# Designing a minibinder against an HK97 gp10 family phage protein

The target is an HK97 gp10 family phage protein from Pseudomonadota.

Target sequence: MAEEALVTAIHHNAEAIAAAFERAPEIVREEIEAGVYEASLLLERLVVEKTPTSGAGTLRESIGALPVVFTGAAWEGGVGTALAYAAPVEEGSKPHMPPLAPLMDWVKRRLGVAPDEIEGVAQAIAWKIFHEGTKAHHMFRDGFRAGEPQVREILAGRIDTALARIAA

Starting binder sequence: KKKKVYLLKFSASYDPNGDDGVEEFRRRLRRRAGDDDDFDDDDVIVIESPYPNISFFASFVEVDD

The two are predicted to dock like this:
Amino acid sequence: MAEEALVTAIHHNAEAIAAAFERAPEIVREEIEAGVYEASLLLERLVVEKTPTSGAGTLRESIGALPVVFTGAAWEGGVGTALAYAAPVEEGSKPHMPPLAPLMDWVKRRLGVAPDEIEGVAQAIAWKIFHEGTKAHHMFRDGFRAGEPQVREILAGRIDTALARIAA
Amino acid sequence: KKKKVYLLKFSASYDPNGDDGVEEFRRRLRRRAGDDDDFDDDDVIVIESPYPNISFFASFVEVDD
Repeated sequence: MAEEALVTAIHHNAEAIAAAFERAPEIVREEIEAGVYEASLLLERLVVEKTPTSGAGTLRESIGALPVVFTGAAWEGGVGTALAYAAPVEEGSKPHMPPLAPLMDWVKRRLGVAPDEIEGVAQAIAWKIFHEGTKAHHMFRDGFRAGEPQVREILAGRIDTALARIAA
Repeated sequence: KKKKVYLLKFSASYDPNGDDGVEEFRRRLRRRAGDDDDFDDDDVIVIESPYPNISFFASFVEVDD
């Protein structure tokens, strides 16, 4: 079997990929799984960089790369957070009355107003949110858009590595 | 404990036939979301792949833990 011909065909030949899966499916799956996880780590960093900070950085700290799952048809990874308020930070929110206590904590940490002014400032901000809503930050979308070229390079490089391993 | 998780999900899938993997993936998503007639193709992002039989996708989802 001409292994040099197989390696030479790798860049442009769907048949080489199919042959690799037939010959050594575990090597191909291993490298694709590693690539999906590597891409997830890159995207985690980019999403965190675009995530707004509170005084404590709680949302940023909650964002993490997810374990890779093989679903029988695909390898799935990602970047996620279990904090329920991530969704309105990402997408913005319609006008609504926010909970006052968390807002008072934010005012205390970020604005440094006198202690007897914290509630009044928080109430003013709450009324603004009630009338106007909140800004969409799009940290997940923008992080993905910024990282997409590198994700392509990571995944393609892992497939190339798998094919080289099989040809060895 | 049950939590909602906001995700940027992304995947790499293998189709041994090498064509229409993106369209077949979109078609499967539409069929799975049969109760949701407002499925938006913009919810799935295609990442370019140099290998026609391996496709890369991304989507933004909210899920229960």

Every structure and every effect on binding described here comes from computation, not from experiment.

## The binder's loop at 51 and its strand at 10

How does predicted affinity change with the binder mutation p.Tyr51Leu? It falls, so the starting design remains the parent sequence, on which the next step builds. Binder Tyr51 sits in a loop, lying against target Ile17, Ala156 and Ile159 and hydrogen bonding to Asp160. The leucine variant cannot be placed reliably on the target, so its contacts offer no explanation.

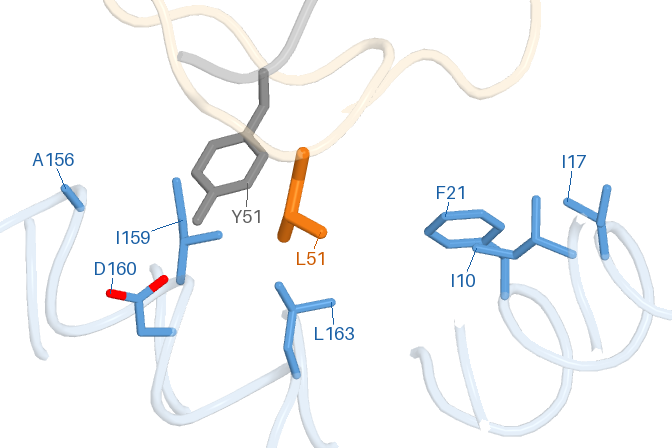
Close-up of p.Tyr51Leu, with the old side chain in gray, the new one in orange, and target residues including Ile17, Ile159 and Asp160 in blue. In every panel, a dashed line is a polar contact in that particular model; the description keeps to bonds found in a majority of the models.

After p.Phe10Tyr, is the binder predicted to bind more or less avidly? Less avidly, and the mutation is dropped. Phe10, on the binder's first strand, rests among target Val36, Ala39, Ser40, Leu43, Gly77 and Gly78. Tyrosine yields no dependable model of the complex; this largely nonpolar pocket may have trouble accommodating an added hydroxyl.

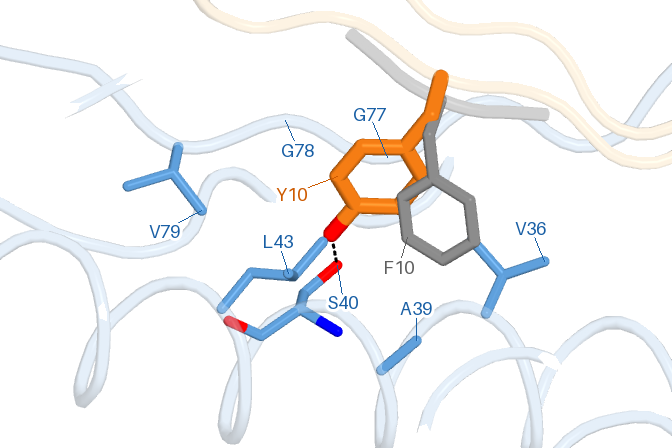
Close-up of p.Phe10Tyr among target Val36, Ala39, Ser40 and Leu43.

Is p.Phe10Leu expected to increase affinity for the target? Yes, a large increase is expected, and Leu10 enters the parent sequence. Leucine keeps the backbone hydrogen bond to target Gly77 and the contacts with Val36 and Ala39, gives up others including Ser40 and Leu43, and reaches Val151. Binder Pro50 also gains a backbone hydrogen bond to target Asn13. A smaller, flexible hydrophobic side chain probably fits this pocket better than a rigid ring.

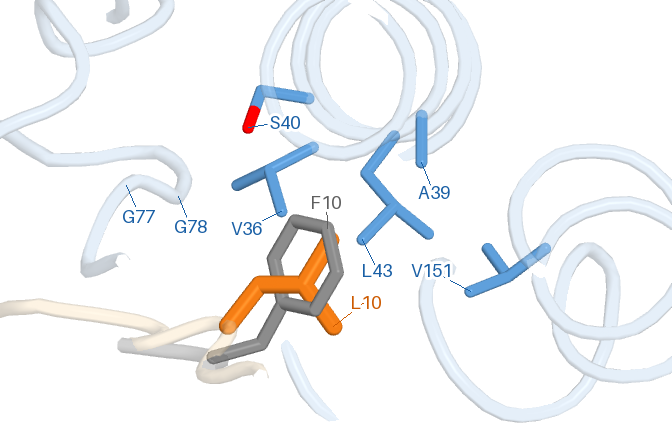
Close-up of p.Phe10Leu with target Val36, Ala39, Leu43 and Val151.

Is the binder predicted to be worse than the parent sequence after p.Tyr51Ala? No, it comes out about the same, and Tyr51 stays. Alanine touches only target Asn13 and Ala14, surrendering Ile17, Ala156, Ile159, Leu163 and the hydrogen bond to Asp160. Neighboring binder residues lose contacts too. Evidently the tyrosine is less essential than its many contacts suggest, which leaves the leucine result puzzling.

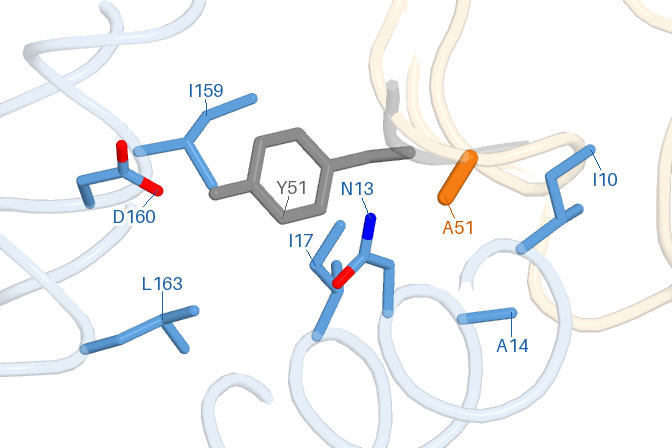
Close-up of p.Tyr51Ala near target Asn13, Ala14, Ile17 and Asp160.

What happens to predicted affinity with p.Leu10Phe and p.Asn53Gly together? It falls sharply, and neither is kept. In the parent sequence, Leu10 contacts target Val36, Ala39 and Val151, while binder loop residue Asn53 touches target Ala14 and Ile17 and hydrogen bonds to the Ala14 backbone. The variant has no trustworthy bound structure. Undoing the leucine gain probably explains much of the fall, and the glycine's share is uncertain.

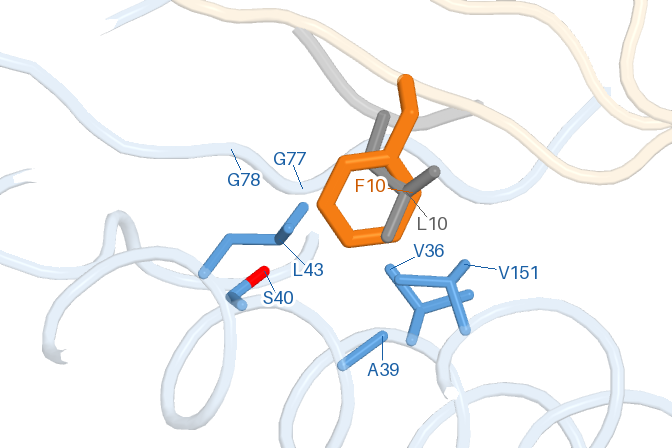
Close-up of p.Leu10Phe with target Val36, Ala39 and Val151.

## Across the binder's sheet and loop

Does the modelled binder hold the target more or less avidly after p.Phe60Ser? Far less avidly, so Phe60 remains. This ring on the binder's third strand lies against target Phe140, Arg141 and Phe144, whereas serine makes no lasting contact. A small polar side chain presumably leaves that aromatic patch uncovered.

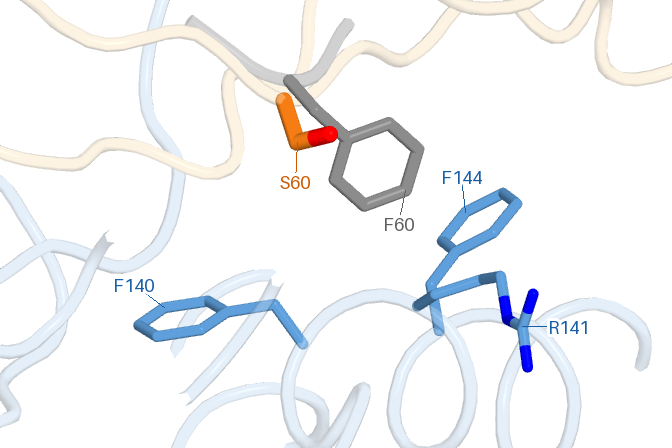
Close-up of p.Phe60Ser opposite target Phe140, Arg141 and Phe144.

Should p.Lys9Ile be expected to raise affinity? Yes, an increase is predicted, and Ile9 is carried forward. Lys9, on the binder's first strand, forms a salt bridge with target Glu76; isoleucine only grazes Glu76 and Gly77. However, binder Ser11 and helix residue Arg28 now meet target Glu76, and Arg28 also reaches target Thr71, although binder Leu10 loses target Val36. The benefit may be indirect, with a beta-branched residue steadying the strand and letting other side chains approach the glutamate.

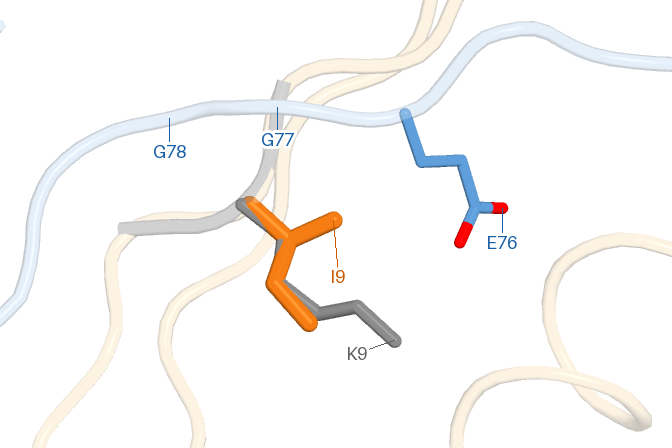
Close-up of p.Lys9Ile beside target Glu76, Gly77 and Gly78.

Does p.Phe60Tyr make a worse binder than the parent sequence? No, predicted binding is about the same, and Phe60 is retained. Tyrosine still covers target Phe140 and Arg141 but loses Phe144, and binder Leu8 loses target Leu43. Set beside the serine result, this suggests that the ring matters and the hydroxyl adds no net benefit.

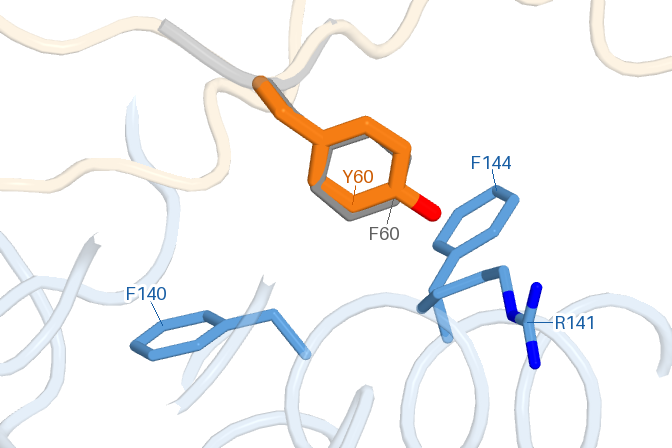
Close-up of p.Phe60Tyr opposite target Phe140, Arg141 and Phe144.

How does predicted affinity respond to p.Tyr51Lys? It holds steady, and the parent sequence is unchanged. Lysine lies along target Ile17, Ala156 and Ile159 and replaces the hydrogen bond to Asp160 with a salt bridge. Backbone hydrogen bonds from binder Tyr14 and Pro50 to target Ala73 and Asn13, respectively, disappear. A hydrocarbon stem with a charged tip seems to suit this site without improving on tyrosine.

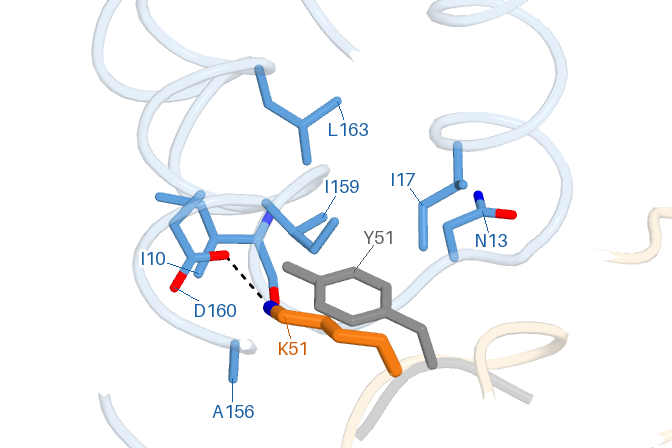
Close-up of p.Tyr51Lys with target Ile17, Ala156, Ile159 and Asp160.

## Along the paired strands

After p.Val5Gly and p.Leu7His, is binding predicted to be more or less avid? More avid, and both first-strand mutations join the parent sequence. Binder Val5 rests on target Ala82, whereas glycine only brushes Thr81, Ala82 and Leu83. Binder His7 keeps leucine's contact with target Leu66 and adds Gly80. Binder Lys4 gains a backbone hydrogen bond to target Ala84 and binder Glu62 meets target Ala87, while binder Ser13 loosens from target Ala74. This end of the strand may settle closer, but neither mutation can be credited alone.

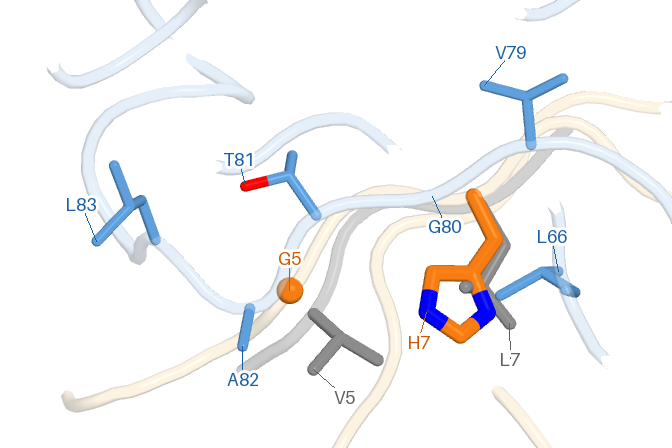
Close-up of p.Val5Gly and p.Leu7His along target Leu66, Gly80, Thr81 and Ala82.

Are p.Ala12Leu and p.Ser13Tyr together expected to increase affinity? No, a decrease is expected, and both are discarded. Binder Leu12 preserves alanine's backbone hydrogen bond to target Trp75 and adds packing against Ile32 and Trp75. Binder Tyr13 rests on target Ala73 and Ala74, which serine scarcely reaches. Despite further gains, including a salt bridge from binder Asp43 to target Arg141, binder Arg28 loses its packing against target Thr71 and Glu76, and binder Lys4 loses its backbone bond. This step alone cannot assign the blame.

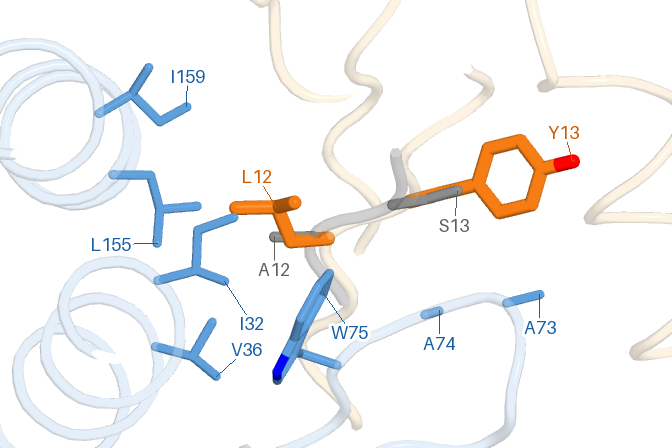
Close-up of p.Ala12Leu and p.Ser13Tyr with target Ile32, Ala73, Ala74 and Trp75.

With p.Ala12Leu alone, is the binder worse than the parent sequence? No, computed binding is about the same, and Ala12 stays. Leucine reaches target Ile32 and Leu155 and keeps the Trp75 backbone bond, while binder Lys4 again loses its bond to target Ala84. Since leucine is tolerated, the preceding decline probably stems from Tyr13, alone or in combination.

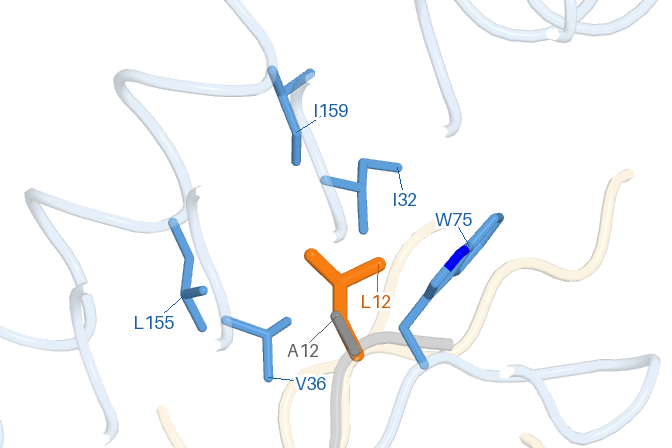
Close-up of p.Ala12Leu with target Ile32, Trp75 and Leu155.

What change in predicted affinity follows p.Ala12Ile with p.Ile45Ala? It falls, and the pair is set aside. Binder Ile12 keeps the backbone bond and adds contacts with target Ile32 and Val36. On the binder's second strand, Ala45 still touches target Phe144, as isoleucine does. Binder Arg28 again loses its packing, though contacts appear elsewhere. Thinner coverage of Phe144 or a shift around binder position 12 could be responsible; the two are not separated here.

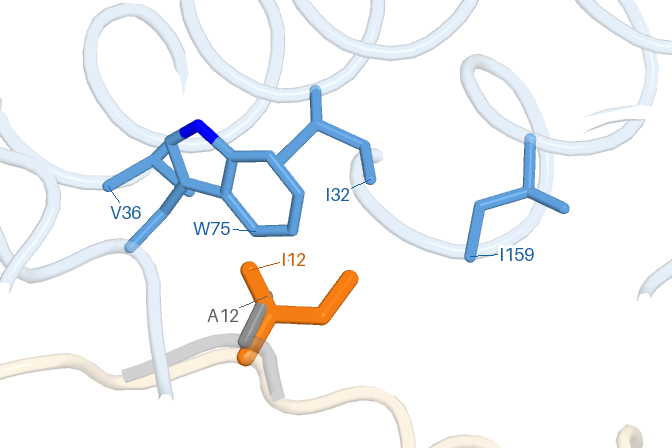
Close-up of p.Ala12Ile with target Ile32, Val36 and Trp75.

Is the binder predicted to bind more or less avidly after p.Ser13Phe? Less avidly, so Ser13 stays. The ring turns a glancing contact with target Ala73 into a firmer one, and binder Leu10 regains target Val36. Yet binder Arg28 loses both its packing against target Thr71 and Glu76 and its salt bridge to Glu76. As with tyrosine, an aromatic ring here may disturb the arginine's position.

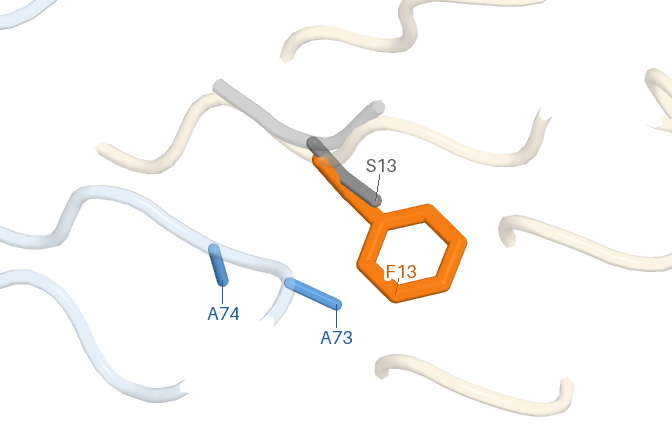
Close-up of p.Ser13Phe beside target Ala73 and Ala74.

## The loop, the pocket and the binder's helix

Is an increase in affinity expected from p.Tyr51Phe? No, essentially no change is expected, and Tyr51 is kept. Phenylalanine still lies against target Ile17, Ala156 and Ile159, and touches Asp160 without hydrogen bonding to it. Binder Lys4 and Asn53 also lose their hydrogen bonds to the target. The hydroxyl appears dispensable, in agreement with the alanine result.

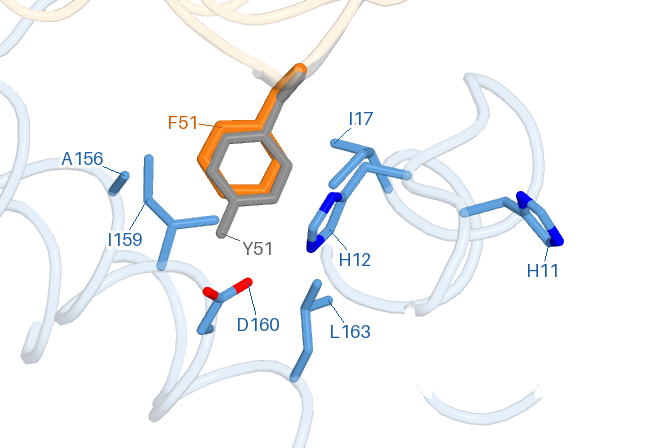
Close-up of p.Tyr51Phe with target Ile17, Ala156, Ile159 and Asp160.

Do p.Leu10Lys and p.Arg28Asn leave the binder worse than the parent sequence? Yes, it is predicted to bind far worse, and both are rejected. Binder Leu10 contacts target Ala39 and Val151, and binder Arg28 engages target Thr71 and Glu76, but the variant finds no reliable placement. Burying a charge in a nonpolar pocket is a plausible cause, as is removing the arginine's salt bridge; neither is tested alone.

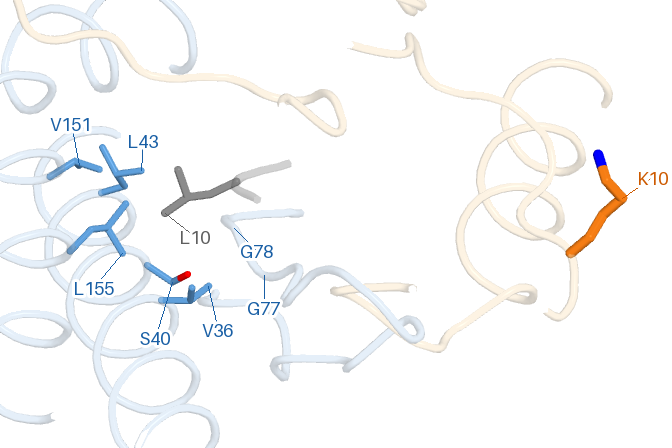
Close-up of p.Leu10Lys, laid onto the parent sequence's pose, with target Val36, Leu43 and Val151.

Where does predicted affinity go with p.Arg32Leu? It holds steady, and Arg32 remains. This arginine on the binder's helix forms a salt bridge with target Glu76, while leucine has no persistent target contact. Binder Ile9, Ser13 and Pro52 pick up contacts with target Glu76, Ala74 and Asn13, respectively. These may compensate, or the bridge may be redundant while binder Arg28 pairs with the same glutamate.

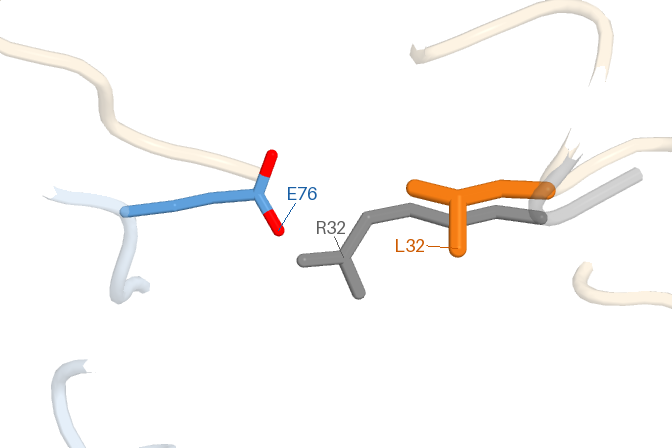
Close-up of p.Arg32Leu beside target Glu76.

## The whole interface

The best design carries p.Val5Gly, p.Leu7His, p.Lys9Ile and p.Phe10Leu. It is predicted to bind far better than the starting design, and its interface is modelled with confidence.

Final binder sequence: KKKKGYHLILSASYDPNGDDGVEEFRRRLRRRAGDDDDFDDDDVIVIESPYPNISFFASFVEVDD

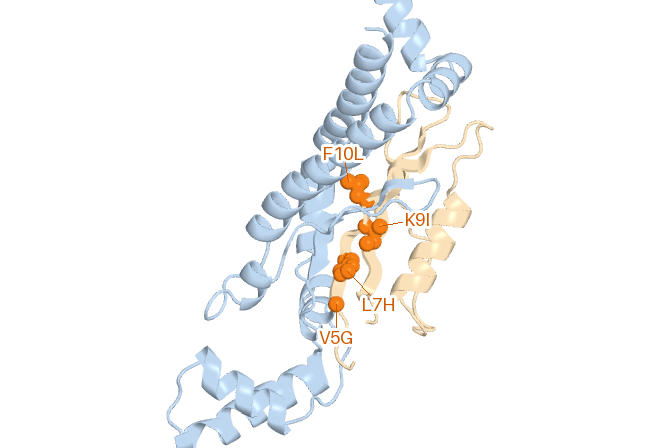
The whole final complex, with the target in pale blue, the binder in pale orange, and side chains that differ from the start as orange spheres.

The predictions favor a binder whose first strand pairs with the target's backbone: binder residues 4, 6, 8, 10, 12 and 14 hydrogen bond to target Ala84, Thr81, Val79, Gly77, Trp75 and Ala73. Along this strand they favor a medium-sized aliphatic side chain, leucine, at 10, isoleucine over lysine at 9, and glycine at 5 together with histidine at 7. Position 12 accepts alanine or leucine.

They also favor a hydrophobic sheet face against the target's helices, notably an aromatic ring at binder position 60 beside target Phe140. Binder Leu8, Ile45, Ile47 and Ala58 surround target Phe144, and binder Ile54 and Phe56 cover target Ile159, though none of these is tested alone. Binder Arg28 near target Thr71 and Glu76 tends to accompany better predicted binding, whereas Arg32 is replaceable. Binder position 51 accepts tyrosine, phenylalanine, lysine or alanine.

On the binder, the predictions disfavor aromatic rings at 10 and 13, serine at 60, leucine at 51 and, on the evidence of a paired mutation only, lysine at 10.